# Designing a minibinder against the right origin-binding protein

How can a small protein grip a surface that mixes oily patches with charged and polar groups? Covering hydrophobic side chains can drive association, but any polar group buried along the way gives up its water and needs a new partner. That is the problem posed by this largely helical site on the right origin-binding protein of Gammaproteobacteria.

Target sequence: MPTSNGDCRRSTGGLSPGVLRNTLEYIDAHLSTPLTLADLAAQANLSEYHFARMFRQSAGLAPHQYVMQRRMDKAQQQVRYTTLPLTEIALNCGFSSASHFSNRFKAATGSTPSQLRTALAG

Starting binder, 84 residues: MRLLKVKVRKRKDSSLPPDPDAYEMVLLKAAFRLEREGNSGIDSFDVEEVGDGIRVIVTVFEDSLERFREILKEHGLEVEEILQ

In silico complex, binder last:
């Protein structure tokens, strides 16, 4: 519980550093799950409305955009540095559909996971 | 799969307040919901006060557009125009 009260304004500029760090760690630990705005807000002990506003002020991105960015970062690492099947990478990164994974990956990186893996194959 | 850029506006029969944060909340919930339903979803969105109004631009995957329209309608918003 924060110690804030009527004599101290905790956040005119977003989430406190500790809450932000815990939130970012929570997101990274749950990328493979169907995360919701409610889940993220609950772990921060905030309403969905306040969480979304404060998160954007702190992180510079809306919560969904941040989650997707982290999923794509994880996906790129696994495509580049492992031999895992692409369907398994999609599941590890929270995608229920290989086609959605490929669409998102291409939007983020310019090529599909298969194209990147083929380009890296030696 | 193509990304479409769309303008979004408040429906005239909507009780949604003319507040950027309220618009953003709807878009954020729509983004998570589209993903949970197995759609490619929303790539990004931008909600900005412009003069005395609110400009809402959303980049959405083509396969998600019709479902996105439905979700917006449930929450007092609608697609005004497809830009590209």
């Amino acid at each position: 519980m924060p110690t804030s009260n009527g004599d101290c304004r905790r956040s005119t500029g977003g989430l406190s550093p500790g809450v932000l760090r815990n939130t970012l760690e929570y997101i990274d630990a749950h990328l493979s799950t169907p995360l919701t705005l409610a889940d993220l807000a609950a772990q921060a002990n905030l309403s969905e409305y306040h969480f979304a506003r404060m998160f954007r002020q702190s992180a510079g991105l809306a919560p969904h955009q941040y989650v997707m960015q982290r999923r794509m970062d994880k996906a790129q690492q696994q495509v580049r540095y492992t031999t895992l099947p692409l369907t398994e990478i999609a599941l590890n990164c929270g995608f229920s559909s290989a086609s959605h994974f490929s669409n998102r990956f291409k939007a983020a990186t310019g090529s599909t996971p298969s194209q990147l893996r083929t380009a890296l194959a030696g | 799969m193509r990304l479409l850029k769309v303008k979004v506006r408040k429906r005239k029969d909507s009780s949604l307040p003319p507040d950027p944060d309220a618009y953003e909340m709807v878009l954020l919930k729509a983004a998570f919901r589209l993903e949970r339903e197995g759609n490619s979803g929303i790539d990004s969105f931008d909600v900005e006060e412009v003069g005395d109004g609110i400009r809402v631009i959303v980049t959405v995957f083509e396969d998600s557009l019709e479902r996105f329209r439905e979700i917006l309608k449930e929450h007092g918003l609608e697609v005004e125009e497809i830009l590209q």

All structures and binding effects here are computed predictions, not measurements. Each step makes a replacement in the binder and compares the variant with the current lead, initially the starting design.

## Step 1: L28K

L28, on the binder's first helix, rests against target L37, P63 and H64. If L28K is introduced, the prediction is a large impairment of binding. No reliable bound arrangement emerges, probably because a long, charged side chain suits this mostly nonpolar patch badly.

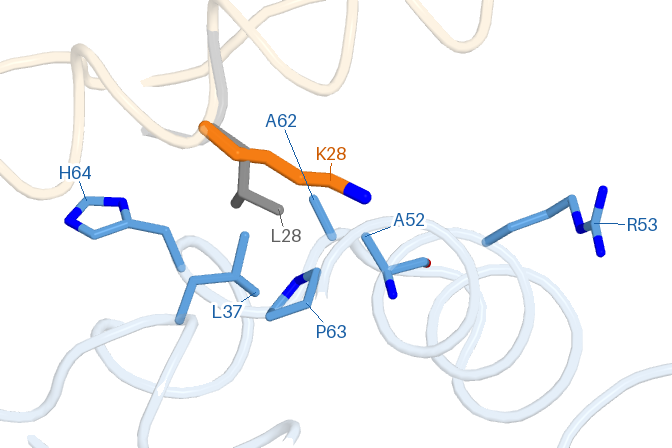
L28K, laid onto the earlier design's pose near target L37, P63 and H64, with the old side chain gray, the new one orange and target residues blue. Throughout, dashed lines are the polar contacts of just the one model drawn; the discussion ignores those that don't recur across predictions.

## Step 2: F61K

F61, on the binder's third strand, lies against target N103, R104 and A107. With F61K, predicted binding falls sharply. The variant has no dependable pose; lysine removes a flat ring and may bring positive charge too near target R104.

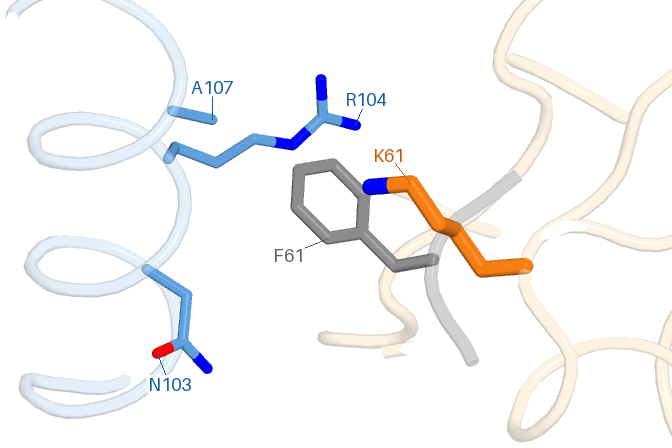
F61K beside target N103, R104 and A107.

## Step 3: F32S

Binder F32, in the first helix, spans target L35, T36, L37, P63 and H64. The computed result for F32S is much weaker binding. Its placement is uncertain, and serine presumably leaves most of that surface uncovered.

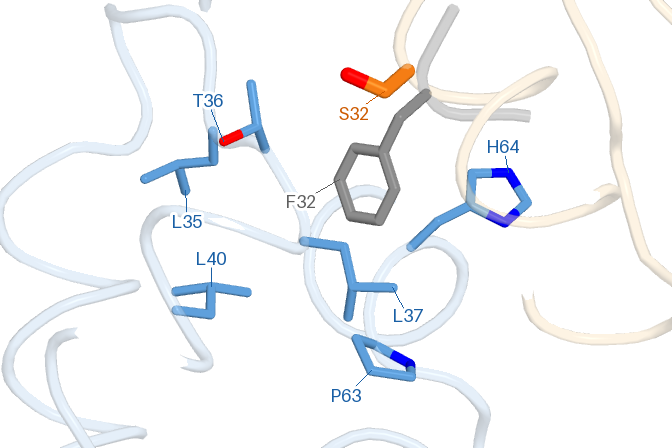
F32S with target L35, T36, L37, P63 and H64.

## Step 4: S40F

Binder loop residue S40 hydrogen-bonds to target N103 and, through a backbone bond, to R104. The S40F variant looks like a far worse binder in the model. The ring touches target H100, N103 and R104 and the backbone bond survives, but the N103 hydrogen bond goes. Binder M1 also leaves target N103, and binder F61 leaves target A107, suggesting that the bulk displaces its neighbors.

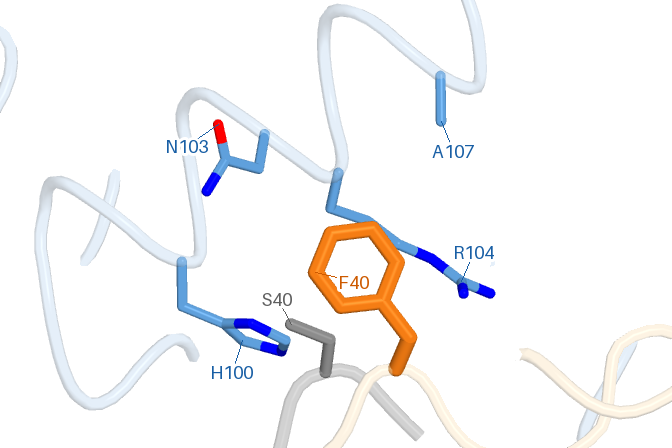
S40F among target H100, N103, R104 and A107.

## Step 5: F32Y

F32Y adds a hydroxyl to the binder ring covering target L35 through L37, P63 and H64. Built from the current lead, this variant is predicted to be the weaker binder. Tyrosine loses target L35 and P63, while binder L28 sheds contacts and binder K29 loses its salt bridge to target E48. The hydroxyl may force the helix to shift.

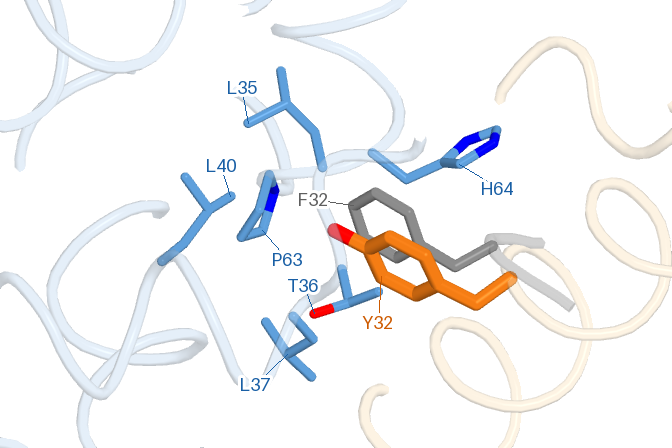
F32Y with target L35, T36, L37, P63 and H64.

## Step 6: G38M

G38, in a binder loop, makes a backbone hydrogen bond to target H100. If G38M is introduced, binding is expected to suffer greatly. No convincing complex forms. The loop may need glycine's backbone freedom, or simply lack room for a side chain.

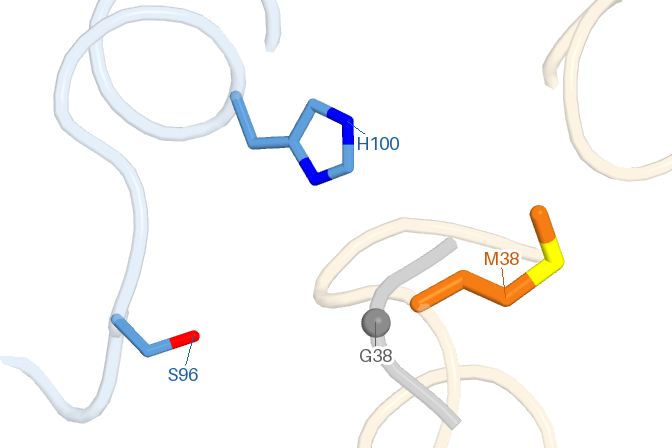
G38M near target S96 and H100.

## Step 7: L28M

L28M puts a longer, unbranched side chain where the binder's leucine meets target L37, P63 and H64. Predicted binding goes down. Methionine keeps target P63 but trades L37 and H64 for A52 and A62, and binder E35 loses its hydrogen bond to target H64. Since lysine also fared poorly, length may matter as well as charge.

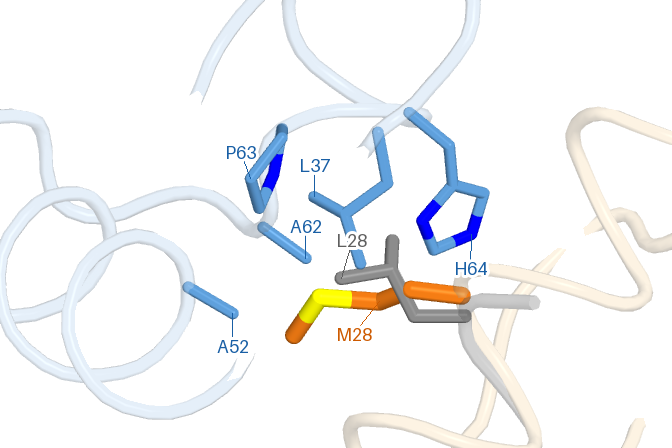
L28M among target L37, A52, A62, P63 and H64.

## Step 8: F61Q

F61Q places a neutral amide where the binder's ring contacts target N103, R104 and A107. The calculation gives much weaker binding. As with lysine, no pose can be trusted, which points to loss of the ring as the shared cause.

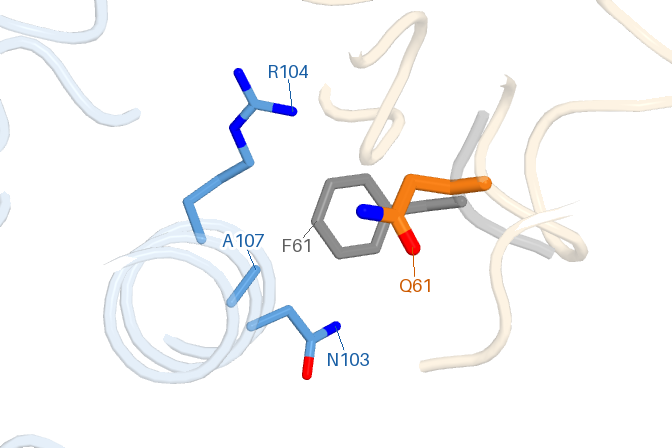
F61Q beside target N103, R104 and A107.

## Step 9: D19F

Binder loop residue D19 only grazes target Y49. In the model, D19F looks neither better nor worse than the current lead, and it is not kept. The ring finds no lasting partner, and contacts gained and lost elsewhere may roughly cancel.

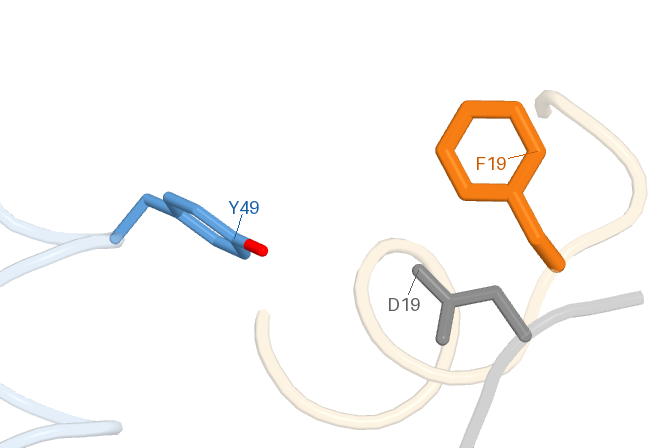
D19F near target Y49.

## Step 10: R36S

R36, in the binder's first helix, leans on target T36. The R36S variant is predicted to be about as strong as the current lead, and is set aside. Serine makes no persistent contact, so the arginine's contribution seems dispensable.

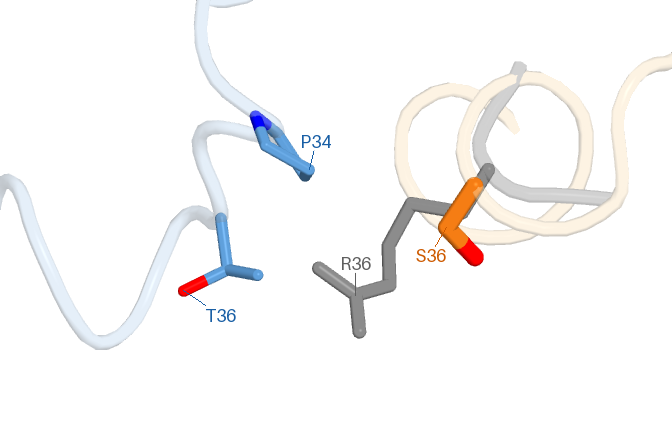
R36S near target P34 and T36.

## Step 11: F61Y

F61Y adds a hydroxyl to the binder ring lying on target N103, R104 and A107. With it, the predicted verdict is impairment, though milder than with lysine or glutamine. Tyrosine gains a hydrogen bond to target R104 but leaves N103, while binder S40 and I42 lose hydrogen bonds to target N103 and R104, respectively. The new bond apparently comes at the expense of existing ones.

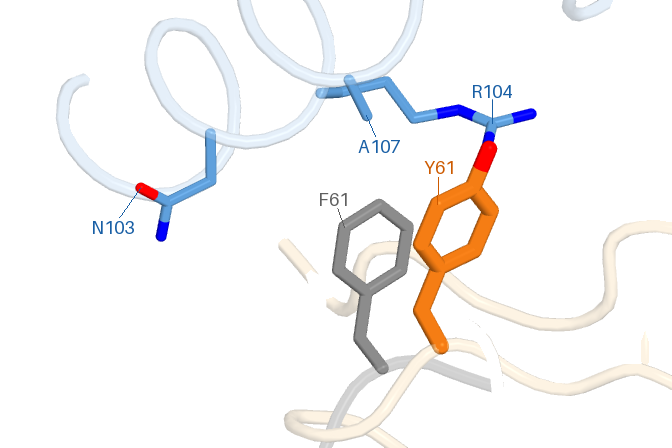
F61Y beside target N103, R104 and A107.

## Step 12: E24K

E24, on the binder's first helix, forms a salt bridge with target R56. For E24K, computed binding drops steeply. Lysine holds no steady contact, and the charge reversal probably turns attraction into repulsion.

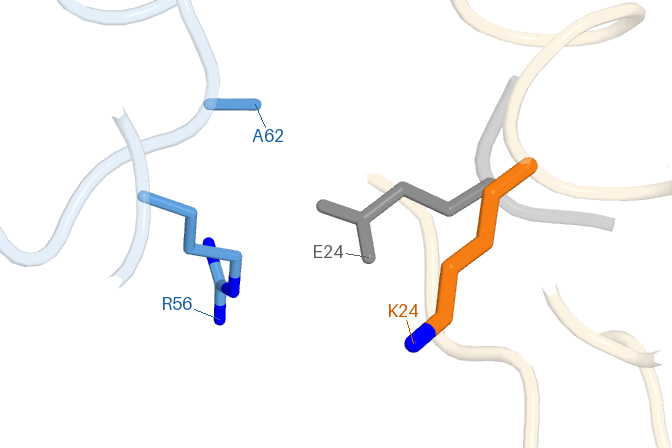
E24K near target R56 and A62.

## Step 13: F32I

F32I puts a branched aliphatic group where the binder's ring spans target L35 through L37, P63 and H64. The computed outcome is far weaker binding, with no settled pose. Taken with serine and tyrosine, this suggests that the patch needs phenylalanine's shape as well as its hydrophobicity.

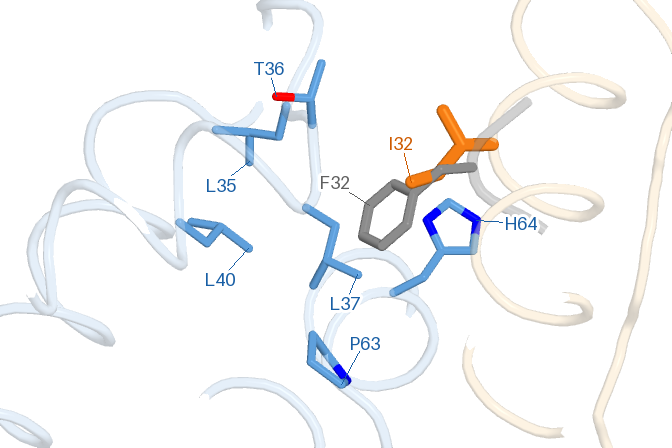
F32I with target L35, T36, L37, P63 and H64.

## Step 14: M25E

M25, in the binder's first helix, contacts target L37, E48 and Y49. The M25E variant looks like a better binder in the model and becomes the current lead. Glutamate keeps target E48 and Y49, despite sitting near the like charge of E48. Binder D19 takes over from D21 in hydrogen-bonding to target Y49, and D21 reaches target R53. That rearrangement may help, but the contacts do not clearly explain the gain.

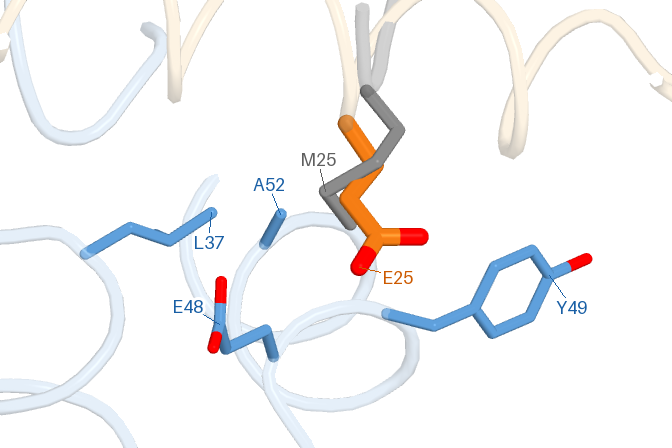
M25E among target L37, E48, Y49 and A52.

## Step 15: D43F

D43, on the binder's second strand, scarcely reaches target Q65 and R104. Built on the M25E lead, the D43F variant is the stronger binder by prediction and is carried forward. The ring settles on target A107, and binder S40 gains a backbone hydrogen bond to target H100. Exchanging a little-used charge for nonpolar contact is the likely benefit.

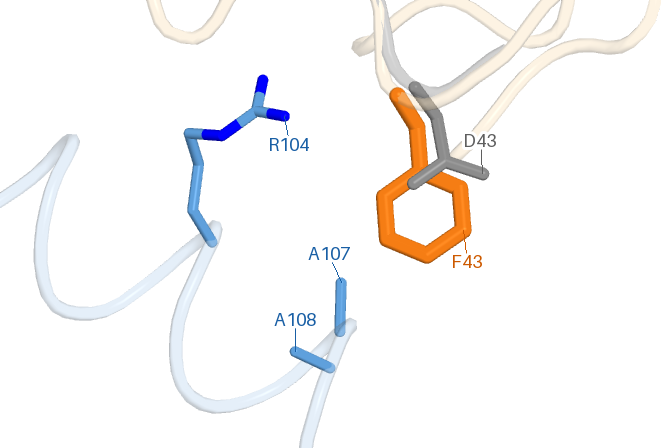
D43F near target R104, A107 and A108.

## Step 16: L28S

In the current lead, now carrying M25E/D43F, binder L28 still touches target L37, P63 and H64. If L28S is introduced, the predicted verdict is improvement, and the replacement is kept. Serine contacts only target L37, but binder D21 gains a salt bridge to target R53, binder E24 reaches target A52, and binder K29 reaches target L37. A small side chain may let the helix seat better, consistent with the poor showing of lysine and methionine, although those were tried in the starting design.

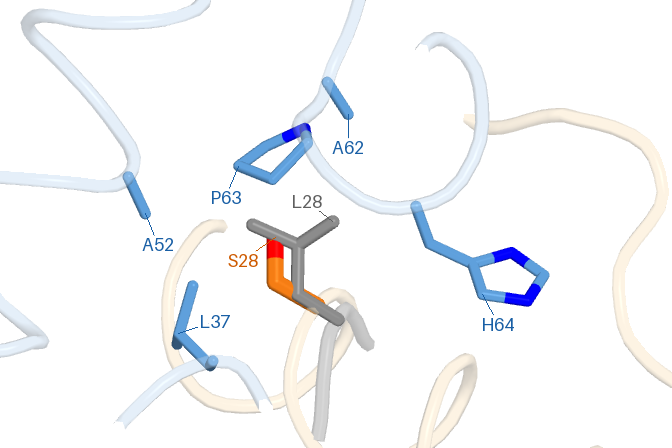
L28S among target L37, A52, A62, P63 and H64.

## What this target wants from a binder

The best design carries M25E/L28S/D43F. Its modelled interface is confident, and it is predicted to bind far better than the start.

Final sequence: MRLLKVKVRKRKDSSLPPDPDAYEEVLSKAAFRLEREGNSGIFSFDVEEVGDGIRVIVTVFEDSLERFREILKEHGLEVEEILQ

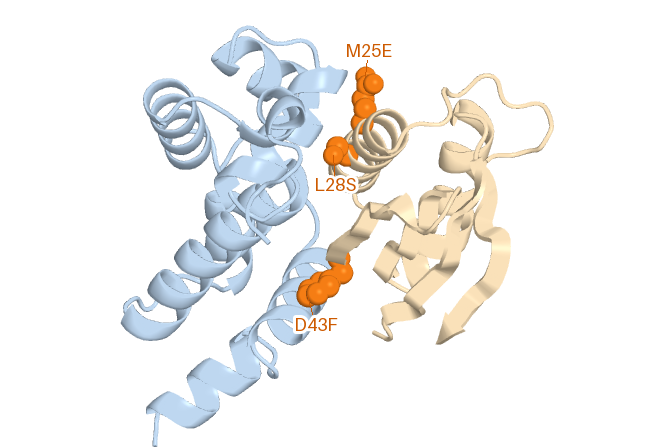
The final complex, with the target pale blue, the binder pale orange and side chains that differ from the start as orange spheres.

The predictions favor phenylalanine at binder position 32, covering the target patch around L37, P63 and H64, and at 61, against target N103, R104 and A107. A further phenylalanine at 43 adds contact with target A107.

Around these rings, they favor an acid at binder position 24 facing target R56, glutamate at 25, and a small serine at 28. The binder loop beside target H100, N103 and R104 does best with G38 and S40 retained. Binder D21, K29, E35 and D46 form modelled salt bridges with target R53, E48, R71 and R56, respectively, though none was tested by replacement. Binder positions 19 and 36 each tolerated the one change tried.

The predictions argue against long side chains at binder position 28, bulk at 38 or 40, positive charge at 24, and giving up phenylalanine at 32 or 61, even for tyrosine.